The target is a bacterial Fe(2+)-requiring acireductone dioxygenase.

Target sequence: MQAKYLTTDQPLSIDDISQQGILYDYILPHPTQYQSALDIWKQRRGYQSHDEVTLTPQTPNLTGIIETFYKEHLHTDDEARYILSGSGIFDVRSKQDEWMRISVQAGDLIIVPANTYHRFKLTEEKSITAVRLFKDNPSWVPVYRPQAINQE

Starting minibinder sequence: QRAREYLEELLAKLRANSRSDDSDYAQQLLYEVMEEAEEYGNEELLDFATFAMMSASYKEALERLIDFIEERLEENQ

All structures and binding effects described here come from computer predictions, not from laboratory measurements.

## Design 1: A52L

Suppose someone swaps in A52L on the binder's helix 3, where Ala52 has no stable contact with the target. Is that an upgrade for binding?

Yes, a predicted upgrade, and it becomes the baseline. Leu52 has no stable contact either, but binder Gln27 gains a hydrogen bond to the backbone of target Thr54, and binder Met53 meets target Leu55. Binder Tyr58 loses its hydrogen bond to target Glu52. The benefit may be indirect, through a shift in how the helices sit.

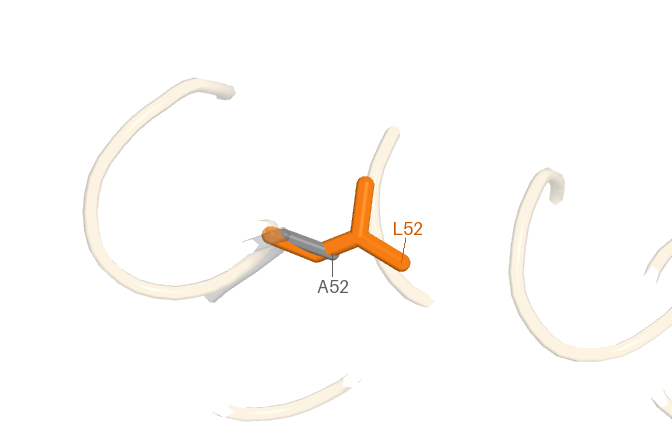
A52L, with the old side chain gray and the new one orange; target residues, blue in other close-ups, are too distant to appear. Here and below, any dashes link polar atoms that lie close in one sampled model; the text counts only contacts that most of the models share.

## Design 2: Y31L/L46N

Binder Tyr31, on helix 2, hydrogen-bonds to the backbone of target Thr54 and rests on Thr59 and Pro60. Binder Leu46, on helix 3, touches target Asn61. What does Y31L/L46N do to affinity?

It lowers predicted affinity, so the baseline stays. Leu31 retains only target Thr59, Asn46 makes no lasting contact, and binder Thr50 loses its hydrogen bond to target Asn61. A looser hold on this target loop is the likely cost, though neither change can be blamed alone.

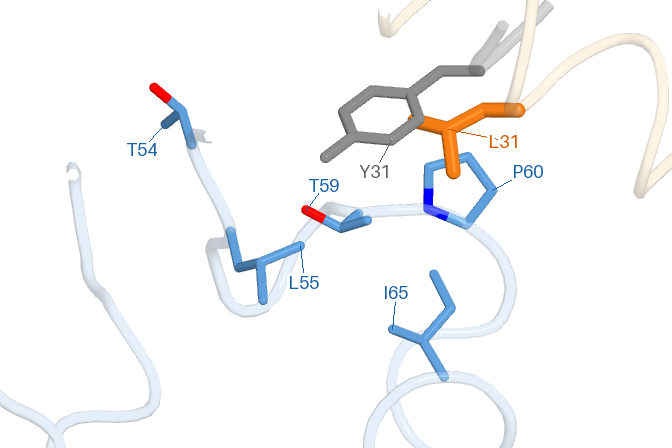
Y31L beside target Thr54, Leu55, Thr59, Pro60 and Ile65.

## Design 3: S57P

Ser57, in the loop between binder helices 3 and 4, lies against target Phe134 and Pro138. Is the S57P variant going to bind worse?

Yes, it is predicted to bind worse and is dropped. Pro57 keeps those contacts and adds target Trp140, but the backbone hydrogen bond between binder Ser55 and Trp140 disappears. Proline's rigid ring may bend the loop away from that pairing.

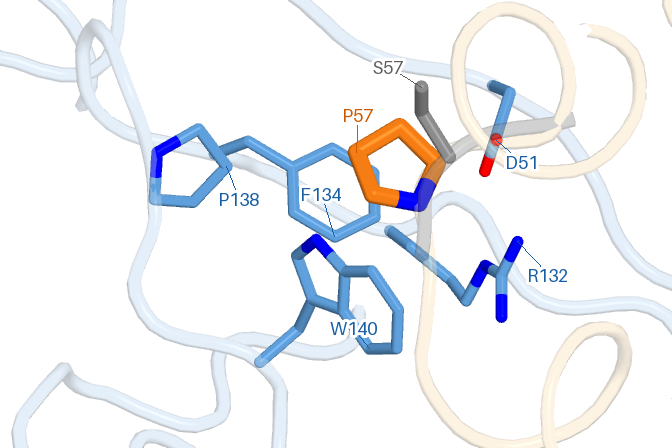
S57P with target Phe134, Pro138 and Trp140.

## Design 4: S57Q

S57Q puts a longer polar side chain in place of the same binder serine, next to target Phe134 and Pro138. Is this a stronger binder than the baseline?

No, it is modelled as far weaker, and serine stays. Gln57 hydrogen-bonds to target Ser49 and touches Asp51 and Phe134, while binder Ser55 loses its backbone bond to target Trp140 and its contact with Val141. Making room for glutamine probably displaces the loop.

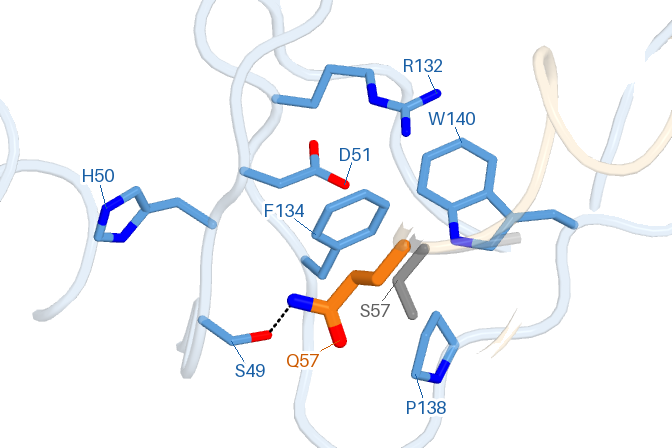
S57Q among target Ser49, Asp51, Phe134 and Trp140.

## Design 5: M54F

Met54, on binder helix 3, leans on target Thr68 and Phe69. Would swapping in M54F be an upgrade?

No, the prediction is more of a wash, so Met54 remains. Phe54 keeps those partners and also reaches target His73 and Pro142. There seems to be room for a ring here, but little reward for filling it.

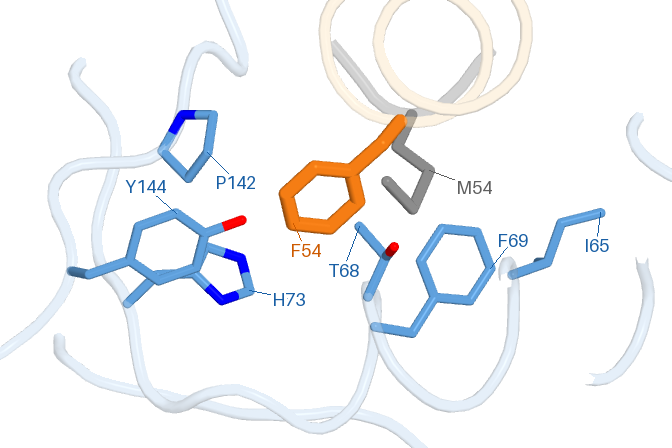
M54F with target Thr68, Phe69, His73 and Pro142.

## Design 6: Q27L/Y58F

Gln27, on binder helix 2, touches target Val53 and Thr54 and hydrogen-bonds to the latter's backbone. Tyr58, on binder helix 4, covers target Asp51 and Val53, with its backbone bonded to Asp51. What does Q27L/Y58F do to affinity?

Computed affinity falls sharply, and the pair is discarded. Phe58 keeps the tyrosine's contacts and adds target Arg132, but Leu27 only grazes the target strand. Binder Ser55 also loses its backbone bond to target Trp140. Removing the glutamine's hydrogen-bonding amide is a plausible cause, although this design does not isolate it.

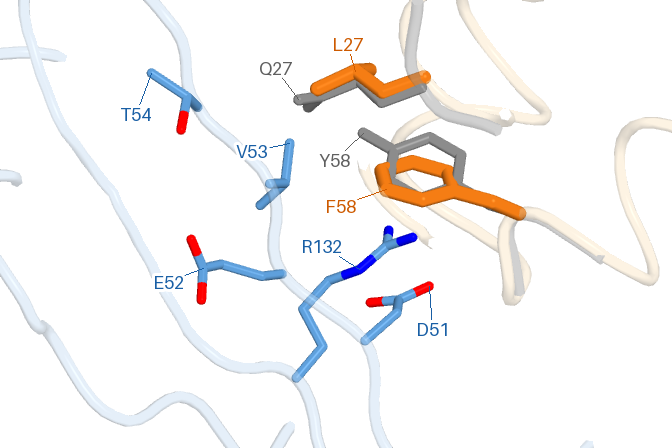
Q27L/Y58F with target Asp51, Glu52, Val53, Thr54 and Arg132.

## Design 7: M54Y

M54Y replaces binder Met54, which contacts target Thr68 and Phe69, with tyrosine. Is this variant going to bind worse?

Yes, worse by prediction, so the baseline holds. Tyr54 contacts target Phe69, His73 and Pro142 and hydrogen-bonds to His73, but leaves Thr68. Since phenylalanine is tolerated, the hydroxyl is the likely problem: its new bond may not repay the cost of shedding water and fitting in.

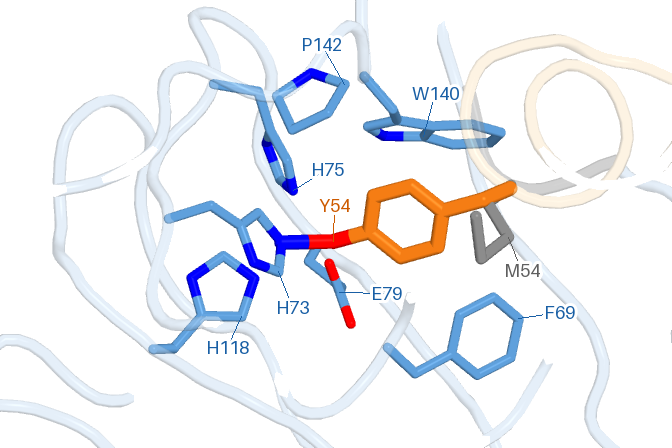
M54Y near target Phe69, His73, His75 and Pro142.

## Design 8: F51R/E60D

Phe51, on binder helix 3, sits against target Val141 and Pro142, while Glu60, on binder helix 4, just brushes target Pro138. Is F51R/E60D a stronger binder than the baseline?

No, it is expected to be weaker, and neither change is kept. Arg51 only skims target Thr68 and Tyr144, Asp60 has no stable partner, and binder Ser55 loses its backbone bond to target Trp140. A charged side chain probably suits the nonpolar patch poorly, though E60D may contribute.

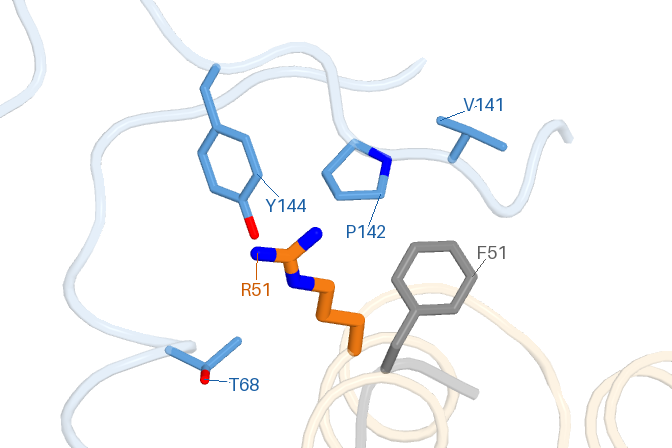
F51R with target Thr68, Val141, Pro142 and Tyr144.

## Design 9: S57F

Suppose S57F puts an aromatic ring where the binder's loop serine meets target Phe134 and Pro138. Would that be an upgrade?

No, it is a large predicted downgrade and is set aside. Phe57 touches target Asp51 and Phe134. Binder Ser55 now bonds to the backbone of target Trp140 through its side chain instead of its backbone, and lets go of Val141. As with glutamine, extra bulk seems to disturb the loop's fit.

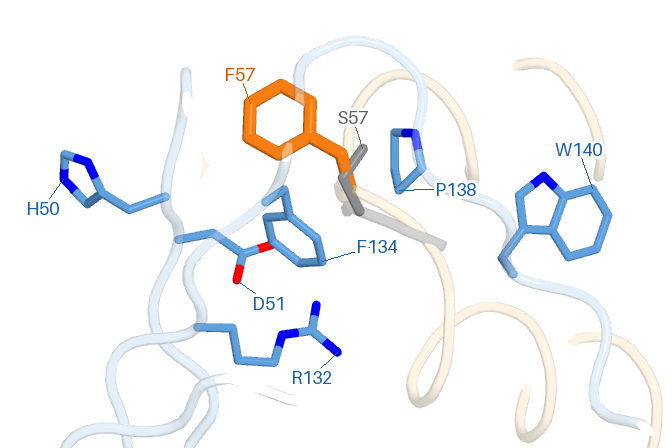
S57F among target Asp51, Phe134, Pro138 and Trp140.

## Design 10: M54V

M54V places a shorter, branched residue where binder Met54 meets target Thr68 and Phe69. What does that do to affinity?

Nothing meaningful: predicted affinity holds steady, and the baseline is unchanged. Val54 reaches the same target residues, which suggests that methionine's length is unnecessary.

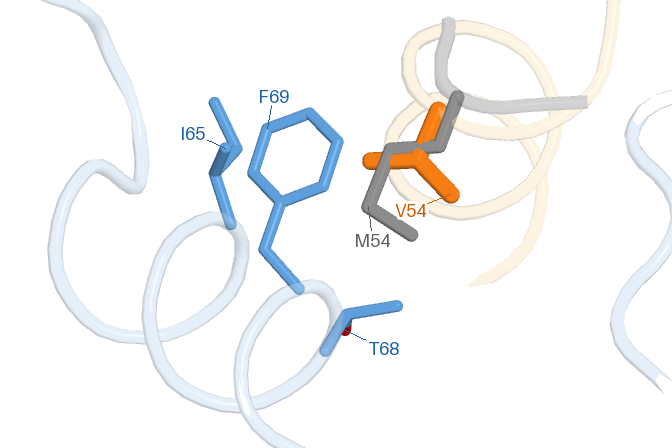
M54V beside target Ile65, Thr68 and Phe69.

## Design 11: L46F

Leu46, on binder helix 3, rests against Asn61 in a target loop. Is the L46F variant going to bind worse?

Yes, far worse in the prediction, so leucine stays. The variant cannot be placed reliably on the target, leaving no contacts to explain the result. The ring may be too bulky, but that is a guess.

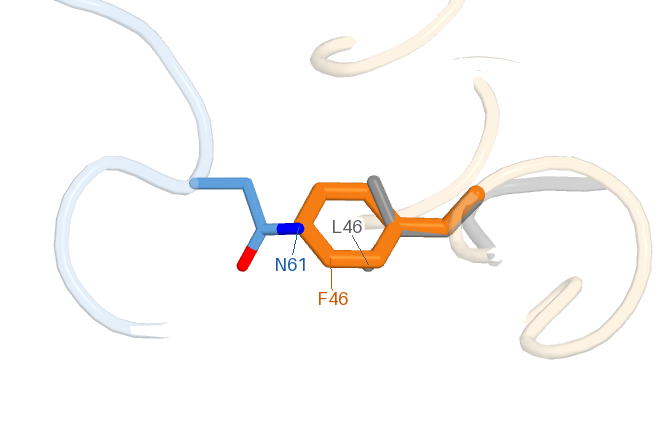
L46F near target Asn61, with the variant laid onto the baseline's pose.

## Design 12: Q27E

Binder Gln27 lies along target Val53 and Thr54, hydrogen-bonded to the Thr54 backbone. Is Q27E, similar in shape but negatively charged, a stronger binder than the baseline?

No, it is computed to be much weaker and is rejected. Glu27 loses the hydrogen bond and makes only glancing contact with target Glu52 and Thr54. Glutamate lacks the amide's hydrogen-bond donor, as does leucine in design 6, and target Glu52 may also repel it.

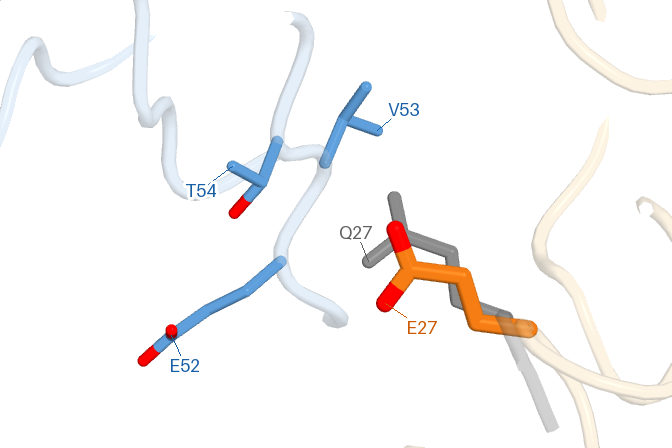
Q27E with target Glu52, Val53 and Thr54.

## Design 13: S23Y

Ser23, on binder helix 2, touches target Asp51. If someone swaps in S23Y, is that an upgrade?

No, predicted binding is about level, and Ser23 stays. Tyr23 spreads over target His50, Asp51 and Glu52 and hydrogen-bonds to Glu52. These polar residues may be just as well served by water.

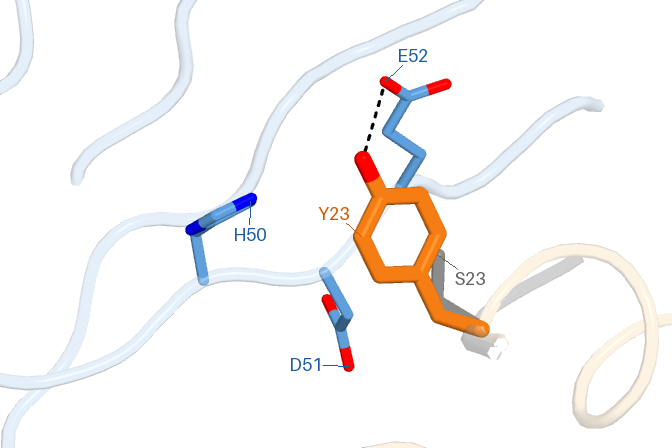
S23Y alongside target His50, Asp51 and Glu52.

## Design 14: M53L

Met53, on binder helix 3, nestles against target Leu55 and Ile65, and its backbone hydrogen-bonds to target Arg132. What does M53L do to affinity?

It raises predicted affinity, and M53L joins A52L in the baseline. Leu53 keeps target Ile65 and the Arg132 bond while trading Leu55 for Phe69. Leucine's branched, less flexible side chain probably fits this hydrophobic patch better.

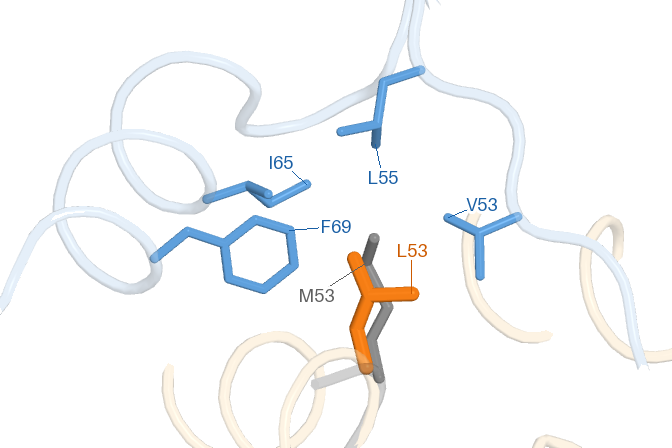
M53L among target Val53, Leu55, Ile65 and Phe69.

## Design 15: E39K/Y58L

Glu39, on binder helix 2, has no lasting target contact. Binder Tyr58 now touches target Asp51, Glu52 and Val53, with its backbone bonded to Asp51. Is E39K/Y58L going to bind worse?

No, it is predicted to bind better, and both changes enter the baseline. Leu58 keeps the backbone bond and the contacts with target Asp51 and Val53, while Lys39 finds no stable partner. Binder Ser23 gains target Glu52, and binder Ser57 loses target Pro138. Leucine may sit more neatly on the strand, or lysine may improve the acidic binder's charge balance; the effects cannot be separated.

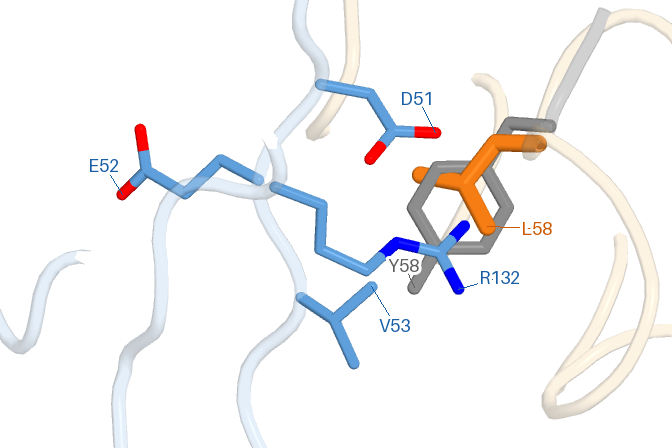
Y58L with target Asp51, Glu52, Val53 and Arg132.

## Design 16: S55A

Ser55, at the end of binder helix 3, pairs backbone to backbone with target Trp140 and touches Val141. Is S55A a stronger binder than the baseline?

No, the two are modelled as equivalent, so serine is retained. Ala55 preserves both interactions, suggesting that this position works through its backbone and does not need the hydroxyl.

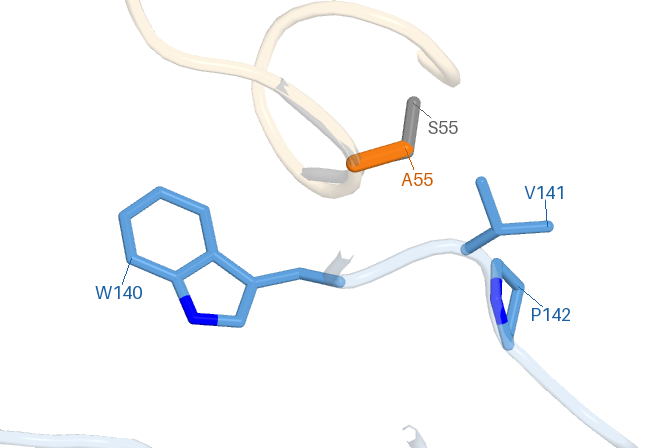
S55A beside target Trp140, Val141 and Pro142.

## Design 17: M54G

Binder Met54 now contacts target Thr68, Phe69, His73 and Pro142. Suppose M54G removes its side chain altogether. Would that be an upgrade?

No, it is a predicted wash, and methionine stays. Gly54 has only faint contact with target Phe69, Arg132 and Trp140. The lost packing carries no clear cost, so this side chain apparently contributes less than its contacts suggest.

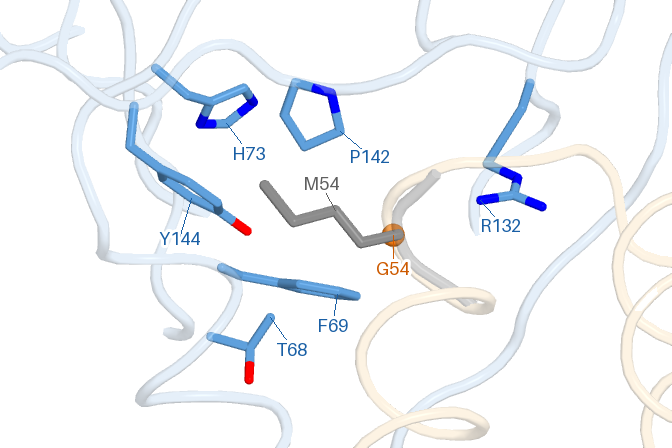
M54G with target Thr68, Phe69, His73 and Pro142.

## Design 18: S57P

In the current baseline, binder Ser57 touches only target Phe134. What does S57P do to affinity in this setting?

It lowers predicted affinity greatly and is not adopted. Pro57 adds target Pro138 and Trp140, and binder Ser55, Ala56 and Glu60 also settle against Trp140. Yet Ser55 again loses its backbone bond to that residue and its contact with target Val141. The extra packing seems a poor substitute.

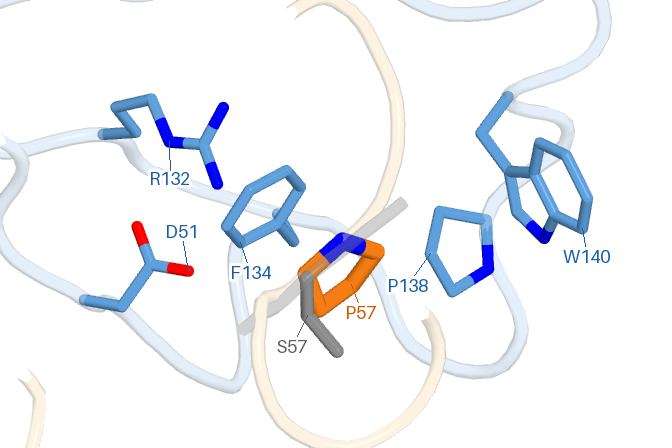
S57P on the current baseline, with target Phe134, Pro138 and Trp140.

## What does this target want from a binder?

The best design carries E39K/A52L/M53L/Y58L. It is predicted to bind far better than the start, with a confidently modelled interface.

Final sequence: QRAREYLEELLAKLRANSRSDDSDYAQQLLYEVMEEAEKYGNEELLDFATFLLMSASLKEALERLIDFIEERLEENQ

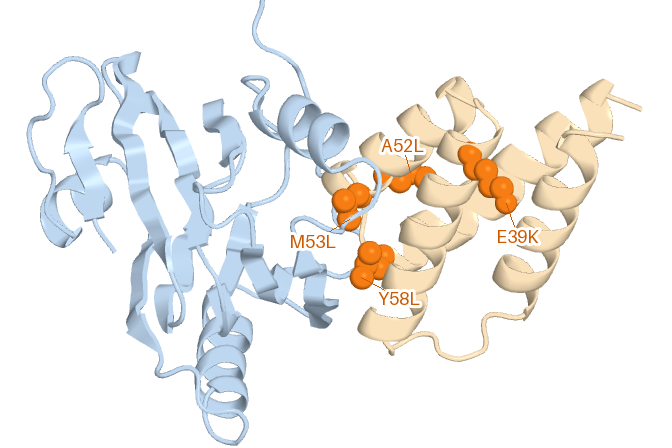
The final complex, with the target pale blue, the binder pale orange and side chains that differ from the start as orange spheres.

Along the target strand from Asp51 to Thr54, the predictions favor hydrogen bonds involving backbone atoms. Binder Gln27 and Tyr31 offer polar side chains to the backbone of target Thr54, while the backbone of binder Leu58 bonds to target Asp51. Nearby, binder Leu46 and Thr50 hold target Asn61.

The predictions also favor nonpolar side chains on the hydrophobic patches: binder Leu53 against target Val53, Ile65 and Phe69, and binder Phe51 against target Val141 and Pro142. Binder Leu52 appears to help indirectly. The backbones of binder Leu53 and Ala56 engage target Arg132, and that of binder Ser55 pairs with target Trp140. Every variant that loses this pairing fares worse, and among the residues tried at binder position 57, only the small serine preserves it.

On the binder, the predictions argue against proline or bulk at 57, glutamate at 27, phenylalanine at 46 and tyrosine at 54. The other changes tried at 54, like those at 23 and 55, make little difference. Overall, they favor a good hydrophobic fit and intact backbone hydrogen bonds over simply adding contacts.